Substitutions in an antibody Fv against a Psychroflexus lumazine-binding protein

The target was a lumazine-binding protein from Psychroflexus: MKKAISIAVLLFFSSWQIHAQTADEVVDSFFEALNSKDHQTLGALCLDDMQLHTLSLSDEIVLNSQSKQGFIEGVKSIPEETEIFEKIISKESIVTEHLAQYTLPYSFYVNDKRSHTGINVISLLKTKQGWKISYIADTRKKS

The starting Fv, numbered sequentially along each chain, was: VH: QVQLVQSGAEVKKPGASVKVSCKASGIFLVNELIHWVRQAPGQGLEWMGYIVFHSGRKKYNEKFRGKATMTSDTSASTAYMELSSLRSDDTAVYYCARGDPDTDPLDYWGQGTTVTVSS VL: DIVMTQSPSTLSASVGDRVTITCKASQDIDYFLAWYQQKPGKAPKLLISDADSLESGVPSRFSGSGSGTEFTLTISSLQPDDFATYFCQQYLDLRATFGQGTKLEIK

Modelled complex:
């Protein structure tokens, strides 16, 4: 009665497989982590040498570059009481076996008030550790 | 493409609760919002709040805090709104709605759920 | 909170008339304003987004204008199908706040 029943239950659970995140799941996780200011998860989703370029659209077009570290430190510097929310308007992608690219128009809110709008481009590579974000470019237009 | 189908009409007595469902079909984006809007008989549209479908992050119009509870079930592609301690002035049509991916205003509306509270 | 105020509350007009409905915001909402049409028993239908952009399939007799705090919806030549209630709505923030509505009735 004893060990045979327990063994059957254990064999059932041992058939579970570990599944790696898809490129789509990495992108979704990135925005969820951004919106919760989870800088540890943001760092884990990105390559160590990830670059970001932001093109600000104002009277003058201004290009800003930052490293992964700069991006993560920027998120950490947001006051705890300040809510941020990046609303993804649509998603276009090309996903291959080892390379993926996403184009994501967005609106960004600070304390539920629209701060700016723009378009993200996110590139990912499938490494031995799974899909990782390798590059982000975005445009920004203040509202 | 995107459809929002709500649960059917409800008749309730004062003091009861009601849970309205809003089943979404089509592709859902991460961080997509579902809004709830009520309309009392012969009255205008009143925003009740939003819920971010996948994360459950939510904000209520202060007027409905404590009256309404919004939830979502991603595995069932369904958002819910529960109204507690019903009163006769909770009689209304309740809509769920979401923004158009291209324009952002509320372009996709459920058909509405009539909740009638009478003794 | 952003308050949207519509005028008039009720408007009586005849087929062929030009009608104008006004919406005022309690603060600058830039161009983040939508107009909706609602007929009895139906959900609202989006007519105009971004203050002046007609949605696909909306007749060209409808037009929107304004920015900042004052906005108008104009129907250039009223048709029988246009007798309905009209709402403005701001979306500068995530609160989807509506005006109180304007009922357009046949004279």
């Amino acid at each position: 009665m004893k060990k045979a029943i327990s063994i059957a239950v254990l064999l059932f659970f041992s058939s579970w497989q570990i599944h790696a995140q898809t490129a789509d799941e990495v992108v979704d996780s990135f925005f969820e982590a951004l919106n919760s200011k989870d800088h540890q998860t943001l760092g884990a989703l990105c390559l160590d040498d990830m670059q970001l370029h932001t093109l600000s659209l104002s009277d003058e077009i201004v290009l800003n570059s930052q490293s992964k570290q700069g991006f993560i430190e920027g998120v950490k510097s947001i006051p705890e009481e300040t809510e941020i929310f990046e609303k993804i308007i649509s998603k276009e992608s090309i996903v291959t076996e080892h390379l993926a690219q996403y184009t994501l128009p967005y609106s960004f809110y600070v304390n539920d008030k629209r701060s700016h709008t723009g378009i993200n481009v996110i590139s990912l590579l499938k490494t031995k550790q799974g899909w990782k974000i390798s590059y982000i470019a975005d445009t920004r237009k203040k509202s | 493409q995107v459809q929002l189908v709500q649960s059917g009409a409800e008749v309730k007595k004062p003091g009861a609760s009601v849970k309205v469902s809003c089943k979404a079909s089509g592709i859902f984006l991460v961080n997509e919002l579902i809004h709830w809007v009520r309309q009392a008989p012969g009255q205008g549209l009143e925003w009740m709040g939003y819920i971010v479908f996948h994360s459950g992050r939510k904000k209520y119009n202060e007027k409905f805090r404590g009256k309404a509870t919004m939830t979502s079930d991603t595995s069932a592609s369904t958002a819910y709104m529960e109204l507690s301690s019903l009163r006769s002035d909770d009689t209304a049509v309740y809509y769920c709605a979401r923004g158009d991916p291209d324009t952002d205003p509320l372009d996709y509306w459920g058909q509405g759920t009539t909740v009638t509270v009478s003794s | 909170d952003i308050v949207m105020t519509q005028s008039p509350s009720t408007l009586s007009a005849s087929v062929g008339d030009r009608v104008t409905i006004t919406c005022k915001a309690s603060q600058d909402i830039d161009y983040f304003l939508a107009w909706y049409q609602q007929k009895p028993g139906k959900a609202p239908k989006l007519l105009i987004s971004d203050a002046d952009s007609l949605e696909s399939g909306v007749p060209s007799r409808f037009s929107g204008s304004g920015s900042g705090t004052e906005f108008t919806l104009t129907i250039s030549s009223l048709q029988p199908d246009d007798f309905a209630t009209y709402f403005c709505q701001q979306y500068l923030d995530l609160r989807a706040t509506f005006g109180q509505g304007t009922k357009l009735e046949i004279k």

All structures and binding outcomes described here were computed rather than measured.

The first mutant, VH N31V, was predicted to fall far short of the starting design, which served as the reference. The asparagine had rested against target F85 and hydrogen-bonded to target N35 and the backbone of target E86. A valine side chain cannot form such bonds, a plausible cause, although the mutant could not be placed reliably on the target.

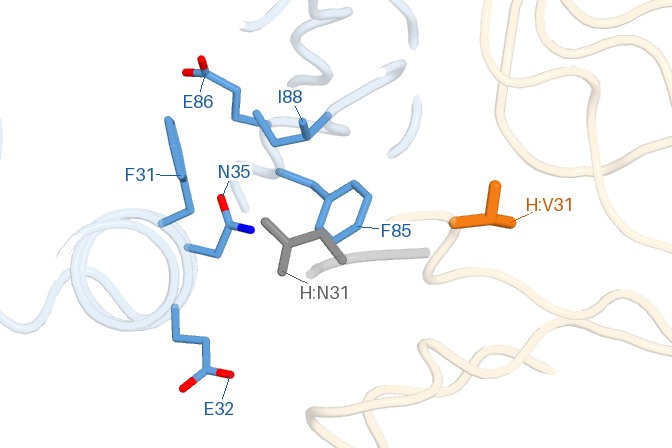
VH N31V laid onto the earlier pose, with the old side chain gray, the new one orange, and target F31, E32, N35, F85, E86 and I88 blue. The close-ups each come from a single predicted structure, whose polar contacts are dashed; a bond that most other predictions lack is treated as absent in the text.

With VH K59Y, modelled association was disfavored relative to the reference. The lysine had formed salt bridges with target E83 and D112, acidic loop residues. No dependable pose emerged for the mutant, but losing the complementary charge probably mattered.

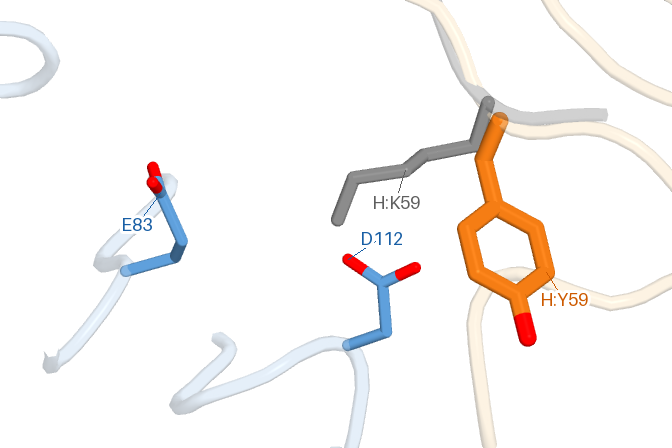
VH K59Y beside target E83 and D112.

After VL Y91L, binding was expected to stay level, and the reference was kept. Tyrosine and leucine each hydrogen-bonded to target R114 through the main chain, which a substitution can leave in place.

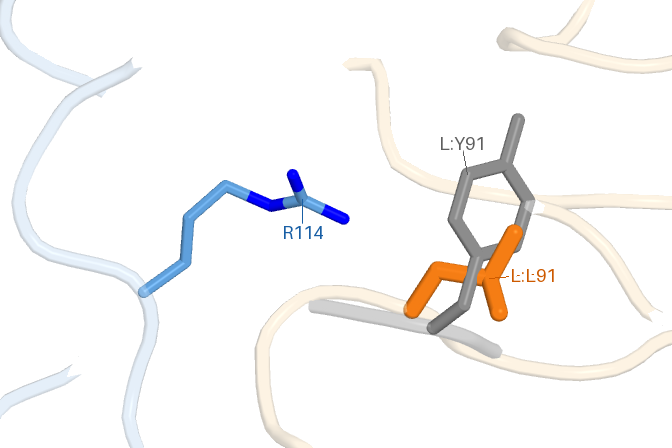
VL Y91L beside target R114.

The VH N31T mutant was predicted to outperform the reference by a wide margin, and replaced it. Threonine stayed against target F85 but exchanged asparagine's hydrogen bonds for bonding to the backbone of target I88, in a strand. Its short, hydroxyl-bearing side chain may have fitted that strand better than the longer amide. Elsewhere, VH L29 lost contact with target S90.

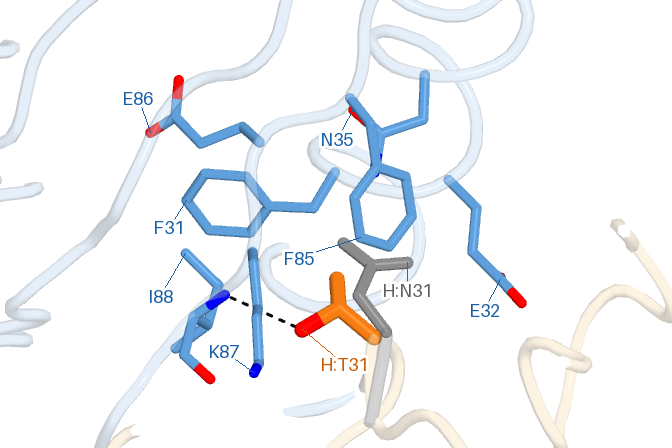
VH N31T among target N35, F85, E86, K87 and I88.

For the binder carrying VH P105A, computed association was favored, and the substitution was carried forward. Neither residue at this CDR-H3 position touched the target consistently, so direct contacts did not explain the gain. However, VH L29 regained target S90, VH S55 met target E32, and VH R57 hydrogen-bonded to the backbone of target N35. Removing proline's backbone constraint may have let the Fv settle differently.

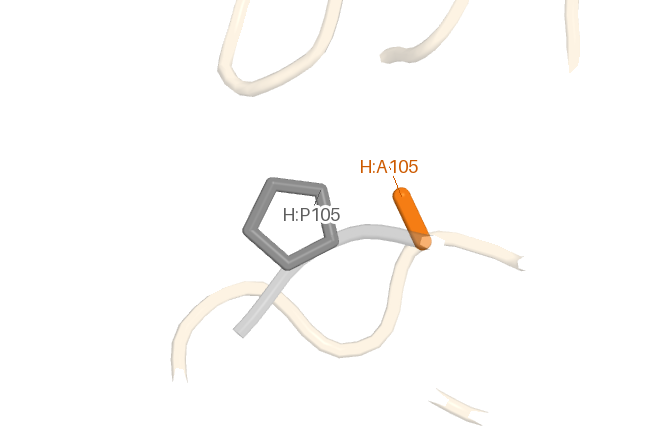
VH P105A, with no target residue near enough to draw.

Once VL Y91T was introduced, binding was expected to increase, and this mutant became the reference. The position kept its main-chain hydrogen bond to target R114. The backbone of VH D102 now bonded to that arginine too, VL L92 shifted to backbone-to-backbone bonding with it, and VL Q27 hydrogen-bonded to target K113. Since leucine had made no difference in an earlier background, threonine's small size or polarity may have mattered more than removal of the ring.

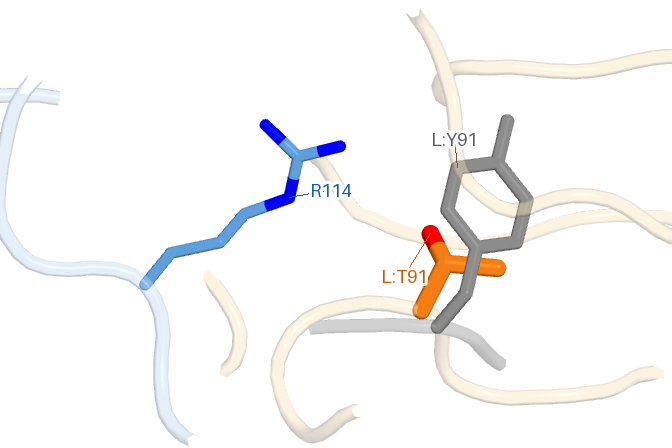
VL Y91T beside target R114.

VH D102E performed like the reference in the predictions and was not retained. Glutamate, like aspartate, lay against target I89 and bonded to target R114 through its backbone, so the extra length apparently added nothing.

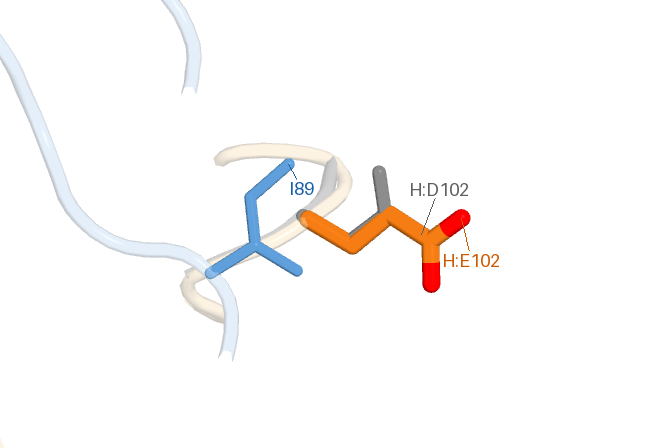
VH D102E beside target I89.

With VL L92E, predicted association was on par with the reference, which stood. Backbone pairing with target R114 survived, while packing moved from that arginine to target K113. Hydrogen bonds from VH D102 to target R114 and from VL Q27 to target K113 disappeared, perhaps offsetting any benefit of an acid near these basic residues.

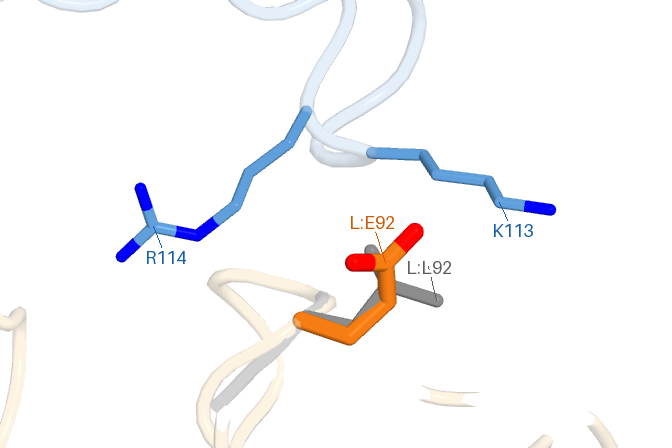
VL L92E beside target K113 and R114.

Following VL D93S, binding was expected to hold steady, leaving the reference unchanged. The aspartate had sat against target D112, a like charge. Serine removed that pairing and hydrogen-bonded to the same residue's backbone, while VH S55 lost touch with target E32. More comfortable local chemistry thus brought no overall gain.

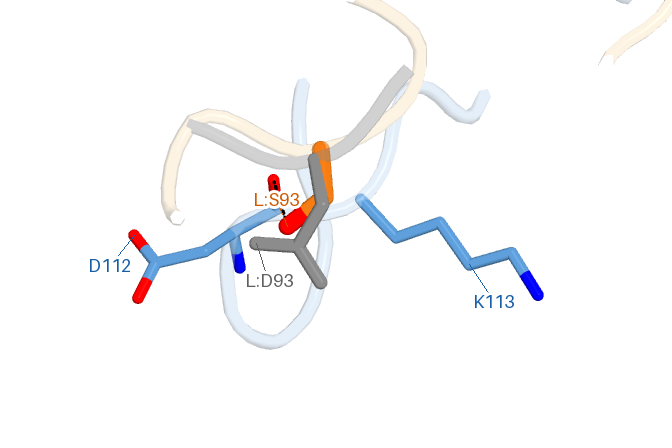
VL D93S beside target D112 and K113.

The VH T31V mutant was predicted to perform far below the reference and was set aside. Threonine had nestled against target F85 and K87 while bonding to the backbone of target I88; valine made no lasting contact. Next door, VH L29 lost target I88 and S90, and VH V30 lost target D28. Valine has nearly threonine's shape, with a methyl replacing the hydroxyl, so this comparison pointed to hydrogen bonding as an anchor for CDR-H1, in agreement with VH N31V.

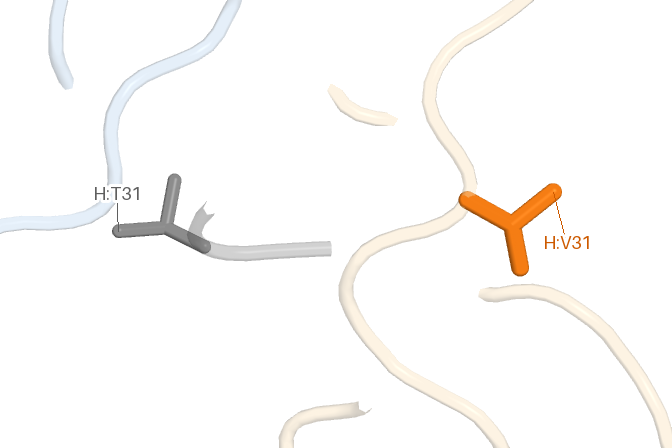
VH T31V with the old binder laid onto the new pose and no target residue near enough to draw.

For VH S55Y, modelled association matched the reference, and serine stayed. Tyrosine preserved the contact with target E32 and added a hydrogen bond to target N35, both helical residues. VH V30 lost its contact with target E32, however, suggesting an even trade.

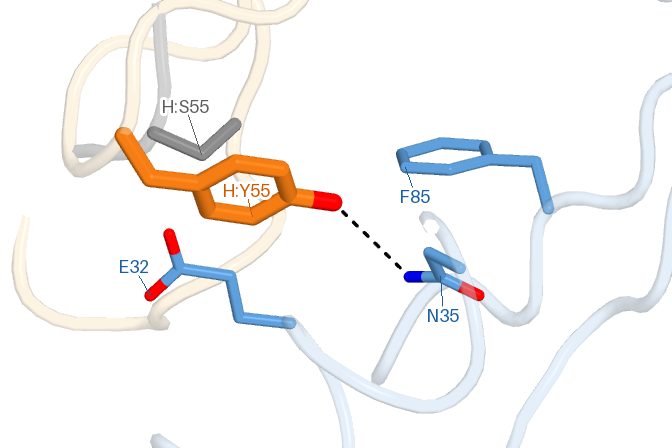
VH S55Y beside target E32, N35 and F85.

With VH D102L in place, binding was expected to remain level, and the reference was kept. Leucine retained the contact with target I89 and the main-chain bond to target R114. Together with the glutamate mutant, this suggested that the position did not need a charge.

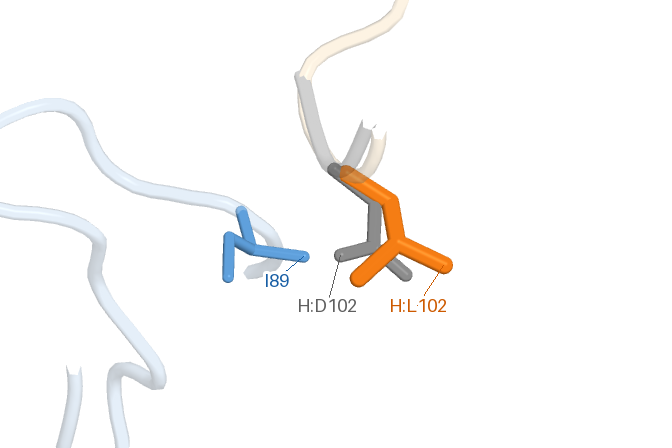
VH D102L beside target I89.

VH D104Y greatly underperformed the reference in the predictions and was dropped. The aspartate had formed salt bridges with target K87 and R114 and a hydrogen bond with target Y109, whereas tyrosine merely leaned on target K87. The backbones of VH D102 and T103 also released target R114, and a new hydrogen bond from VH H54 to target E32 evidently did not compensate. A compact acid seemed to suit these basic strand residues much better than a bulky neutral ring.

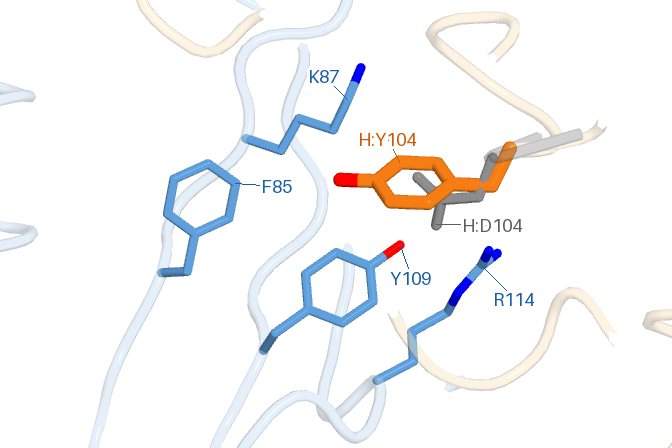
VH D104Y among target F85, K87, Y109 and R114.

For the binder carrying VL L92D, computed association was comparable to the reference, so leucine remained. Aspartate kept the backbone pairing with target R114 and formed a salt bridge with target K113. Meanwhile, VL Q27 lost its bond to that lysine, and VH D102 and T103 lost theirs to the arginine. As with glutamate, gains and losses may have cancelled.

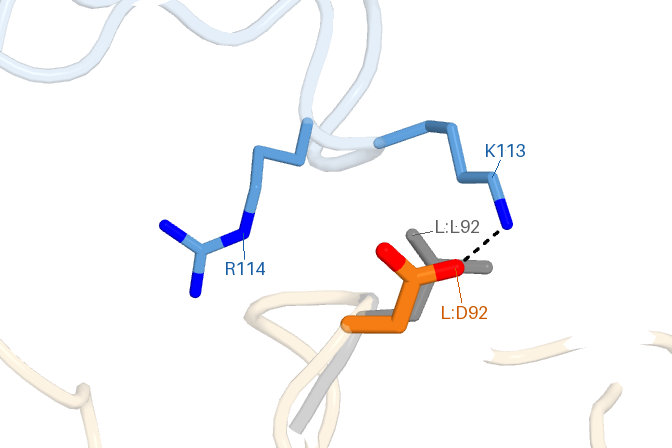
VL L92D beside target K113 and R114.

Once VL L94K was made, binding was expected to decrease, and the reference stood. Lysine still touched target F85 and Y109, but a salt bridge to target D112 replaced leucine's backbone pairing with that residue. VH L33 and Y50 also lost their packing against target K87 and D112, respectively. A nonpolar side chain probably fitted better beside the aromatic rings and helped position the backbone.

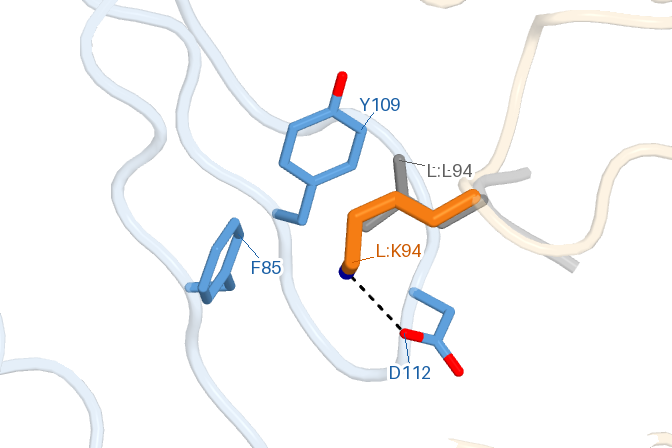
VL L94K among target F85, Y109 and D112.

The best design overall combined VH N31T, VH P105A and VL Y91T, and was predicted to bind far better than the start: VH: QVQLVQSGAEVKKPGASVKVSCKASGIFLVTELIHWVRQAPGQGLEWMGYIVFHSGRKKYNEKFRGKATMTSDTSASTAYMELSSLRSDDTAVYYCARGDPDTDALDYWGQGTTVTVSS VL: DIVMTQSPSTLSASVGDRVTITCKASQDIDYFLAWYQQKPGKAPKLLISDADSLESGVPSRFSGSGSGTEFTLTISSLQPDDFATYFCQQTLDLRATFGQGTKLEIK

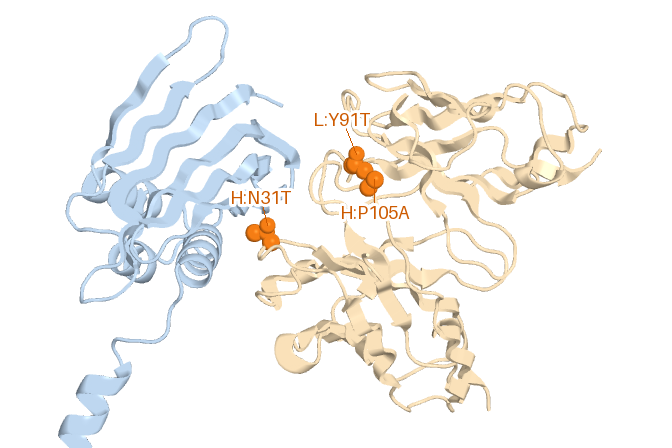
The final complex, with the target pale blue, the binder pale orange and the side chains that differ from the start as orange spheres.

Taken together, the predictions favored a binder that engaged the target's backbone and complemented its charges. The interface appeared to rest on threonine at VH 31 for the backbone of target I88, aspartate at VH 104 for target K87, Y109 and R114, lysine at VH 59 for target E83 and D112, and nonpolar leucine at VL 94 against target F85 and Y109. Alanine at VH 105 and threonine at VL 91 were also favored, probably indirectly, while VH 55, VH 102, VL 92 and VL 93 tolerated the substitutions tried. The predictions argued against valine at VH 31, against replacing the charges at VH 59 or VH 104 with tyrosine, and against lysine at VL 94, where a new salt bridge came at the expense of backbone pairing.